The target is phosphohistidine phosphatase SixA from Chloroflexota.

Target sequence: MELYFFRHGHAEDAQGPDFDDYARKLTDKGVERTQDAARALHKLGVKPARIYTSPRLRARQTADILSSTLGITPEARDEVNFGFNPQFIPALIHDLTNDLAVLFVGHEPDLSITVCALVGGGEIEMKKGGIARVDLLARTPLRGMLMWVLTPRVLEVVAG

Starting nanobody, numbered sequentially along the chain: EVQLVESGGGLVQPGGSLRLSCAASGRTGRLMYQAWYRQAPGKGRELVAGISGGGGIYYADSVKGRFTISRDNAKNTLYLQMNSLRPEDTAVYYCAAFYIDLSGGLGLVFSVEMYWGQGTLVTVSS

In silico complex, binder last:
Amino acid sequence: MELYFFRHGHAEDAQGPDFDDYARKLTDKGVERTQDAARALHKLGVKPARIYTSPRLRARQTADILSSTLGITPEARDEVNFGFNPQFIPALIHDLTNDLAVLFVGHEPDLSITVCALVGGGEIEMKKGGIARVDLLARTPLRGMLMWVLTPRVLEVVAG
Amino acid sequence: EVQLVESGGGLVQPGGSLRLSCAASGRTGRLMYQAWYRQAPGKGRELVAGISGGGGIYYADSVKGRFTISRDNAKNTLYLQMNSLRPEDTAVYYCAAFYIDLSGGLGLVFSVEMYWGQGTLVTVSS
């Protein structure tokens, strides 16, 4: 099974005393770069059977843009919000066969830590609008192999 | 079992500074990550700053340049230095730690535990 971990795109700054981080949305730059990423992932043959997203607006918008090209309606899940870790993955994939792929849209540093836990350690950096691919070797215990990490810049080049 | 205890919260005027501490105790296994999260009244929890076991540092955009995360390994204590505080920084601040414990002969079994402190209140008001 292929697992993809996508960090939400560039978002507006936090402002004012009534700031609601759940409502913080993508910038125009964030939208544009996520559109590039969607085209790049399509060219790379990324075909998720599921897209799970954090319920925060910047993540939901990111997932919606990806889905417009990848063709799967995203599901918002609180498990993918801040605090996401490998313990939540088995329940989210339990009904899927190993030939399928799943895309998670979430936040740093939870995505980097999750990837590194799945592969047995290390350090990675995920940029806003970046993606990592982990191929599962086992579900019990949950264990995988890091196949690649792509920055928005690489995705932009691939998109053409 | 890990226990996390936060301290250093309090009332401060806008533009002021506070230093939060998080003392960790009672554990074995590998530390993957420590972080500060915060939750304002009626709002969801958000990341403030994090530090990985390898020393990689992460900040929320709203606090970059004002807050500094650090760790004292000898004291098993995580710190958050908060400068140029704003009313929007008013929240309960939580320490979190993420551990992985590899057991079994070939490292094929592991447990993943995320631990949270009880929180310390920071109020920024004139």

All structures and effects described here come from comparing computed models, and none has been measured.

## Round 1

The nanobody first receives M32V/S52K/Y58V/I100L. Its M32, Y58 and I100 rest against target C116, P109 and A117 respectively, and its S52 hydrogen-bonds to target E123.

Predicted binding is reduced, so the starting design remains the incumbent, the best so far. The variant cannot be placed reliably on the target, leaving no contacts to explain the loss.

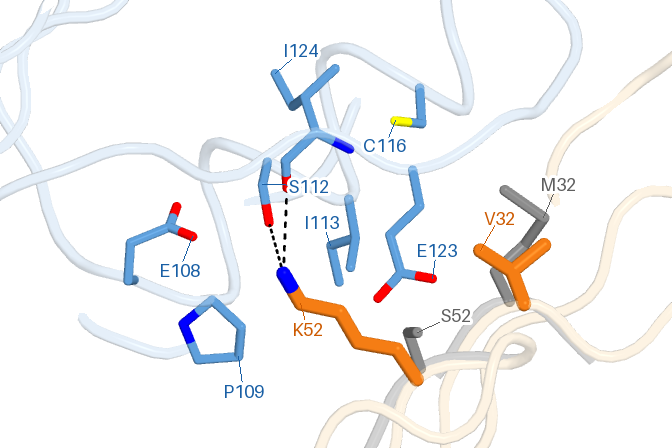
S52K and M32V near target E123 and C116, with old side chains gray, new ones orange and target residues blue. In every panel, a dashed line is a polar contact in that particular model; only those that persist from model to model count as bonds in the text.

## Round 2

F98L/G107P alters CDR3, where F98 contacts target N85, P86, I113 and A117, and G107 has no lasting partner.

The pair is predicted to be neutral and is not kept. The smaller L98 only grazes target I113 and A117, suggesting that an aromatic ring is dispensable here.

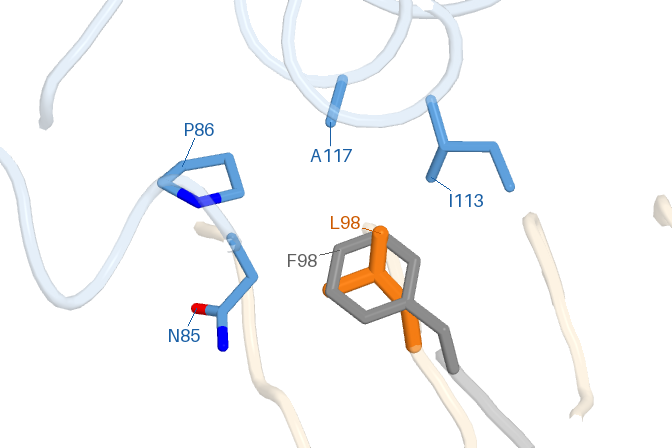
F98L beside target N85, P86, I113 and A117.

## Round 3

Next comes G56R/V112H. Binder G56 makes no stable contact, while V112 lies against target P86 and Q87, hydrogen-bonding to the latter through its backbone.

Computed binding goes up, and this becomes the incumbent. Binder R56 reaches target E125, and H112 sits against target P86 and L142. A positive side chain near a glutamate plausibly helps, as may histidine's longer reach, but the effects cannot be separated.

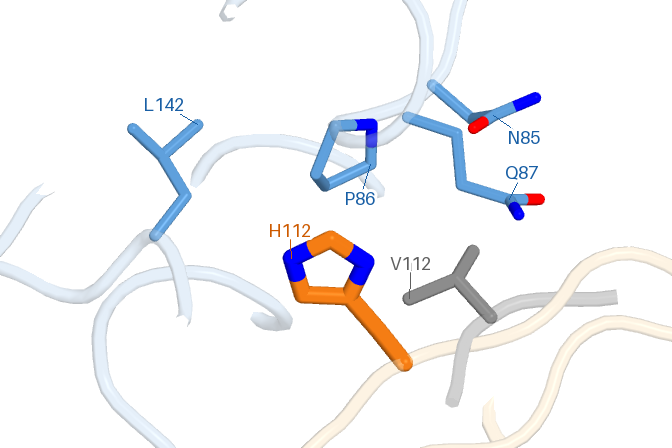
V112H among target P86, Q87 and L142.

## Round 4

H112K/E113Q replaces the histidine lying against target P86 and L142, and a glutamate that hydrogen-bonds to target Q87.

The variant is expected to be a much weaker binder and is dropped. Both new residues merely brush target Q87. Flexible lysine may substitute poorly for a compact ring, and neutral glutamine may be a poorer hydrogen-bond acceptor than glutamate.

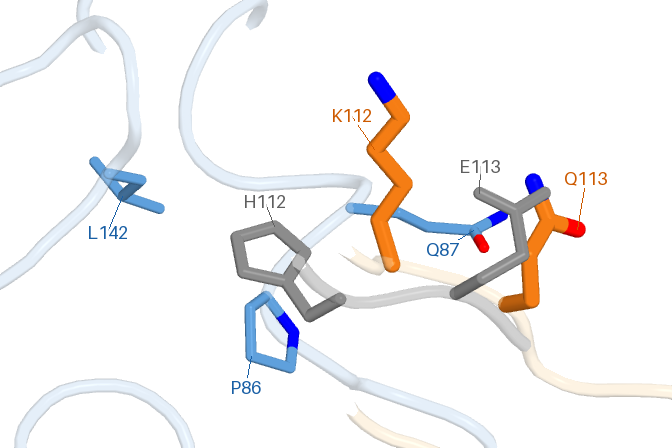
H112K and E113Q near target P86, Q87 and L142.

## Round 5

Y33N/I100T/V109Y spans two loops. Binder Y33 covers target P109 and I113, I100 meets target A117 and G120, and V109 skims target residues 117–120 and 141–143.

Computed binding goes down sharply, and the incumbent stands. No reliable bound arrangement emerges, so it is only a guess that smaller, polar residues at 33 and 100 sacrifice hydrophobic packing.

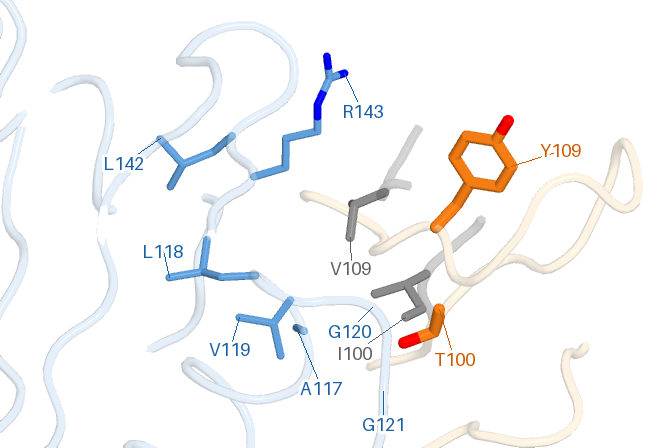
V109Y and I100T, overlaid on the incumbent's pose, near target A117, G120 and R143.

## Round 6

S52Y/I100N/V109W/E113Q revisits four positions. Binder S52 and E113 hydrogen-bond to target E123 and Q87 respectively, I100 touches target A117 and G120, and V109 makes only glancing contacts.

The set is predicted to be strongly deleterious and is discarded. Y52 exchanges target E123 for packing against P109 and a hydrogen bond to S112, while the other three hardly engage. The lost hydrogen bonds and looser packing at 100 could all contribute.

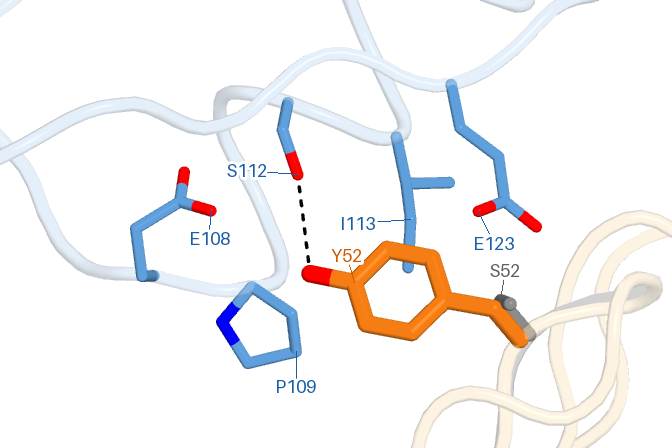
S52Y near target P109, S112 and E123.

## Round 7

S52T/F98L/M114Y changes the serine bonded to target E123, the phenylalanine spanning target N85, P86, I113 and A117, and a methionine whose backbone bonds to target Q87.

Predicted binding is improved, and all three are carried forward. Both hydrogen bonds survive, L98 contacts target P86 and I113, and Y114 adds packing against target N85. Since F98L was part of a neutral pair earlier, the new ring or the threonine may supply the gain, though neither is isolated.

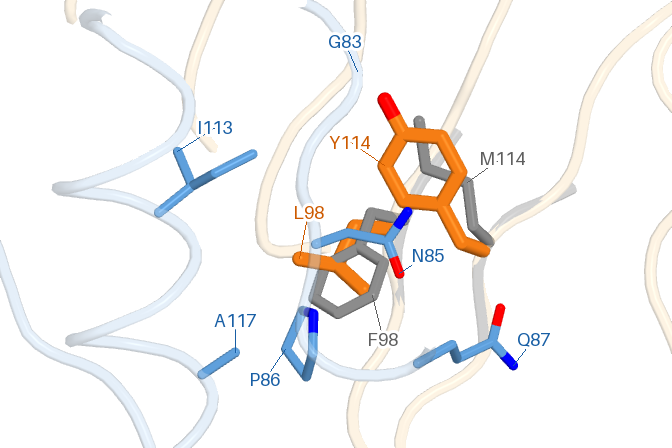
F98L and M114Y beside target N85, P86, Q87 and I113.

## Round 8

G54L/V109D/H112L/Y114F follows. The backbones of binder G54 and Y114 bond to target E123 and Q87 respectively, while V109 remains peripheral. Binder H112 now nestles among target P86, A117 and L142, hydrogen-bonding to the backbones of the last two.

This is expected to be a weaker binder, so it is set aside. L112 retains some packing but none of histidine's hydrogen bonds, and L54 loses its backbone bond. F114 still contacts target N85, and D109 scarcely reaches target R143. Nonpolar contact apparently fails to repay the missing bonds.

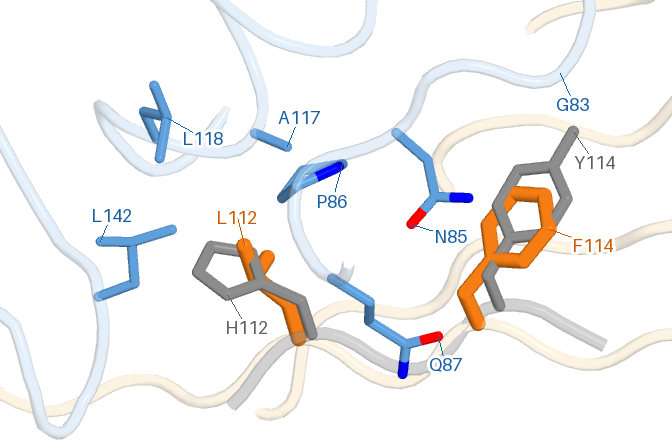
H112L and Y114F near target N85, Q87, A117 and L142.

## Round 9

In M32L/I100V/V109N, the original methionine contacts target C116 and G121, the isoleucine contacts target A117 and G120, and the valine is barely engaged.

Predicted binding is essentially unchanged, and the incumbent stays. L32 picks up target A117 as V100 lets it go, perhaps an even trade, while N109 finds no steady partner.

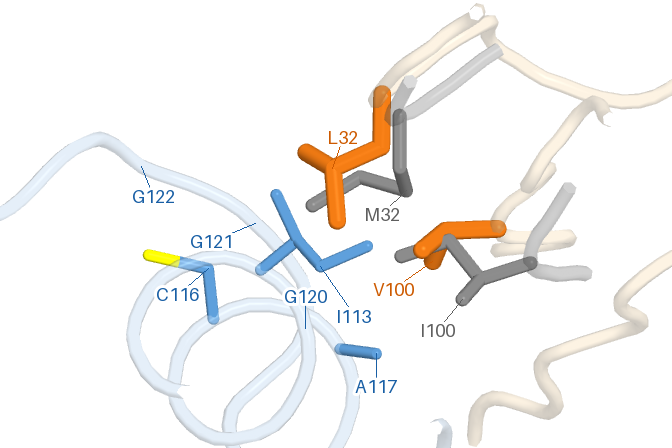
M32L and I100V around target C116, A117 and G120.

## Round 10

T52I/R56K alters CDR2. Binder T52 hydrogen-bonds to target E123, while binder R56 forms a salt bridge with target E125 and bonds to the backbone of target I124.

Computed binding holds about level, and neither change is adopted. K56 preserves the salt bridge, suggesting that positive charge is the useful feature. I52 packs against target I113 and E123, which may offset its missing hydrogen bond.

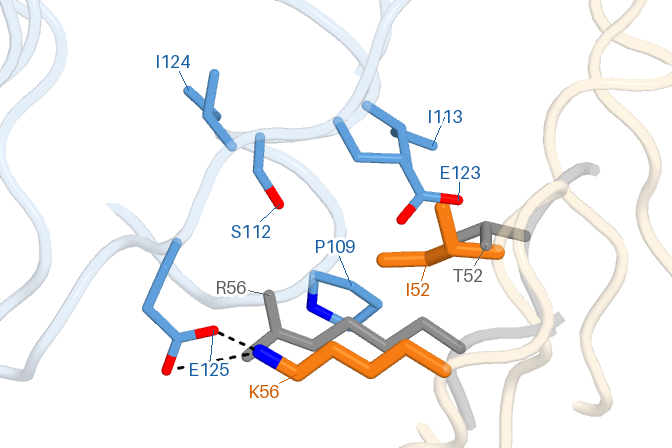
T52I and R56K near target I113, E123 and E125.

## Round 11

The next combination is M32L/L102Y/L106N/S111T. Binder M32 lies against target C116 and G121, L102 and S111 just reach target G120 and P141 respectively, and L106 has no stable contact.

It is predicted to be beneficial and becomes the incumbent. Y102 rests on target G120 and hydrogen-bonds to its backbone, T111 meets target P141, and L32 contacts target C116 and A117. N106 stays free. Glycine leaves its backbone accessible, which probably suits tyrosine's ring and hydroxyl, although no single change can be credited.

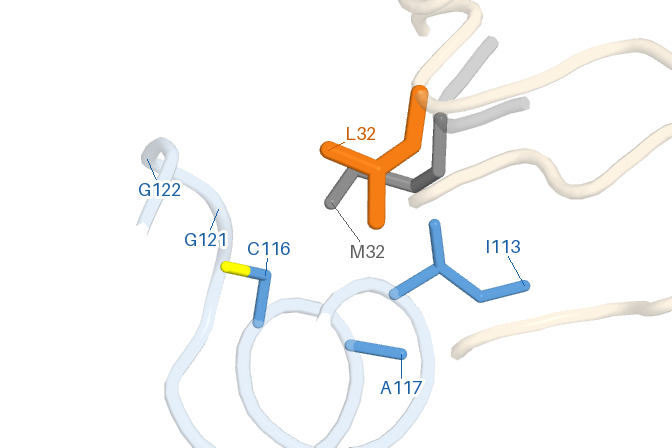
M32L beside target C116, A117 and G121.

## Round 12

R56S/L98D replaces the arginine paired with target E125 and the leucine against target I113 and A117.

Predicted binding is greatly reduced, and the pair is rejected. The nanobody shifts, and both new residues make only faint contact. Losing a salt bridge and placing a carboxylate beside a hydrophobic helix face are both likely costs.

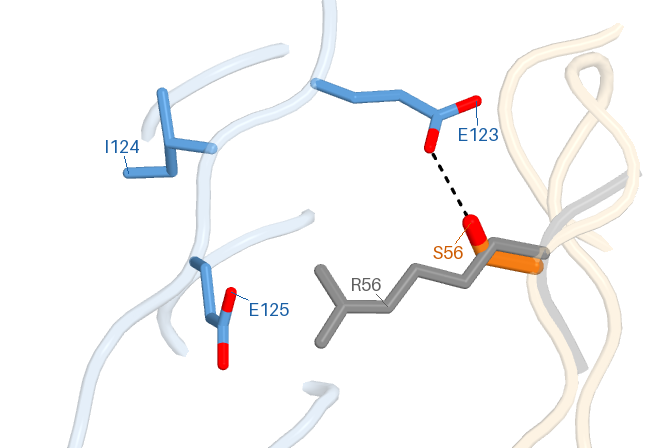
R56S near target E123, I124 and E125.

## Round 13

L98M/L108I/F110Y returns to CDR3. Binder L98 contacts target I113 and A117, L108 grazes target R143, and F110 lies across target L118, V119, G120 and R143.

Computed binding goes down, leaving the incumbent in place. I108 loses its slight contact, yet M98 adds target N85 and P86, and Y110 gains hydrogen bonds to the target backbone at L118 and G120. These contacts do not explain the decline.

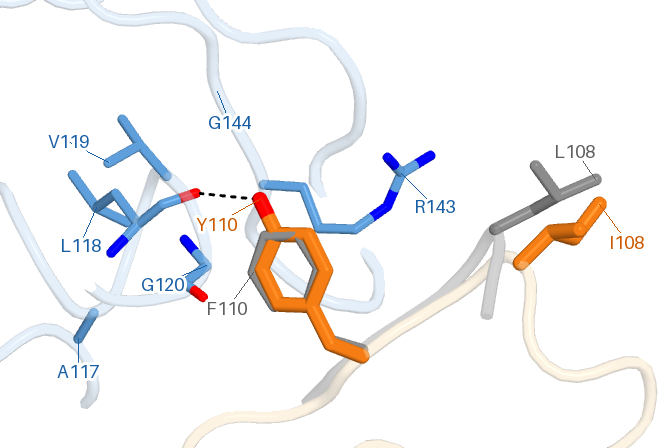
F110Y and L108I near target L118, G120 and R143.

## Round 14

L98I/Y102R/F110S exchanges the leucine on target I113 and A117, the tyrosine bonded to target G120, and the phenylalanine covering target residues 118–120 and R143.

A much weaker binder is expected, and nothing is retained. R102 has no steady contact, while S110 and I98 only skim the surface. Removing both rings probably strips much of the packing around target G120.

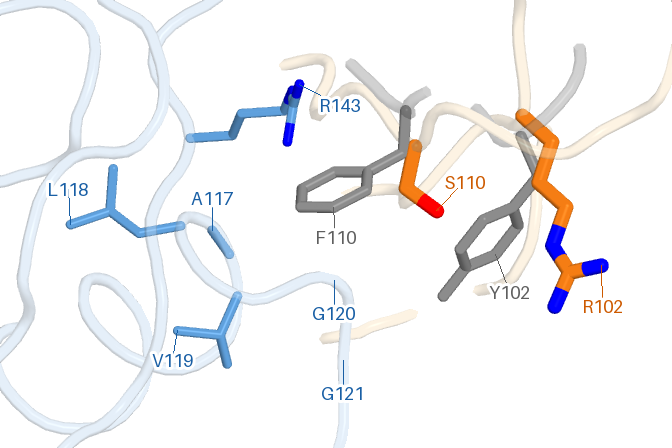
F110S and Y102R around target V119, G120 and R143.

## Round 15

L98F/L108D/F110W acts on the leucine against target I113 and A117, the leucine near target R143, and the ring over target residues 118–120 and R143.

The changes are predicted to be strongly deleterious and are not adopted. W110 and D108 gain hydrogen bonds, but F98 packs only against target I113, binder G54 loses its bond to target E123, and binder W116 leaves target G83. The larger rings may disturb the fit elsewhere, though the cause is uncertain.

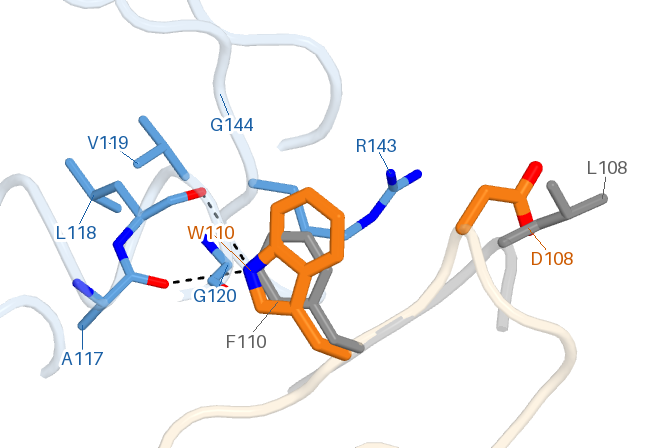
F110W and L108D near target A117, L118 and R143.

## What the predictions favor

The best design comes from round 11 and carries M32L/S52T/G56R/F98L/L102Y/L106N/S111T/V112H/M114Y. Its interface is modelled with confidence, and it is expected to be a much stronger binder than the starting nanobody.

Final sequence: EVQLVESGGGLVQPGGSLRLSCAASGRTGRLLYQAWYRQAPGKGRELVAGITGGGRIYYADSVKGRFTISRDNAKNTLYLQMNSLRPEDTAVYYCAALYIDYSGGNGLVFTHEYYWGQGTLVTVSS

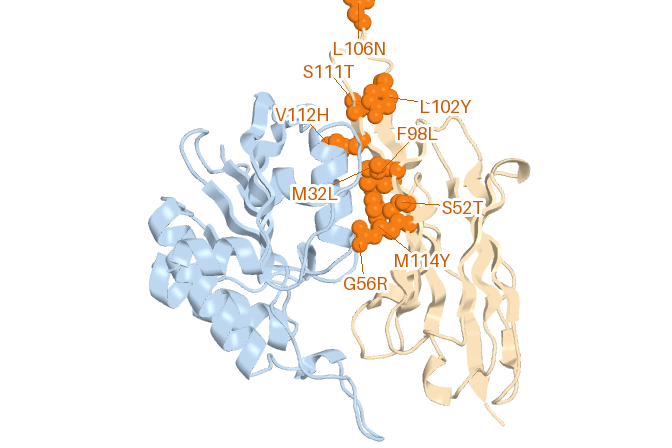
The final complex, with the target pale blue, the binder pale orange and changed side chains as orange spheres.

The predictions favor hydrophobic cover for target P109, I113, C116 and A117, supplied by binder L32, Y33, Y58 and L98. Framework Y37 and L47, never varied, cover target F82. Around target G120, the preferred binder has an aliphatic residue at 100, tyrosine at 102 and phenylalanine at 110.

Polar contacts flank this packing. Binder T52 and G54 hydrogen-bond to target E123, and a positive residue at binder position 56 pairs with target E125. Binder H112 and Y114 combine ring packing with hydrogen bonds to target L142 and Q87 respectively.

Because changes came in groups, the cautions are tentative. The predictions disfavor lysine or tyrosine at binder position 52, a negative charge at 98, small polar residues at 33 or 100, and the tested replacements for F110, H112 and E113. Extra hydrogen bonds alone do not ensure better computed binding.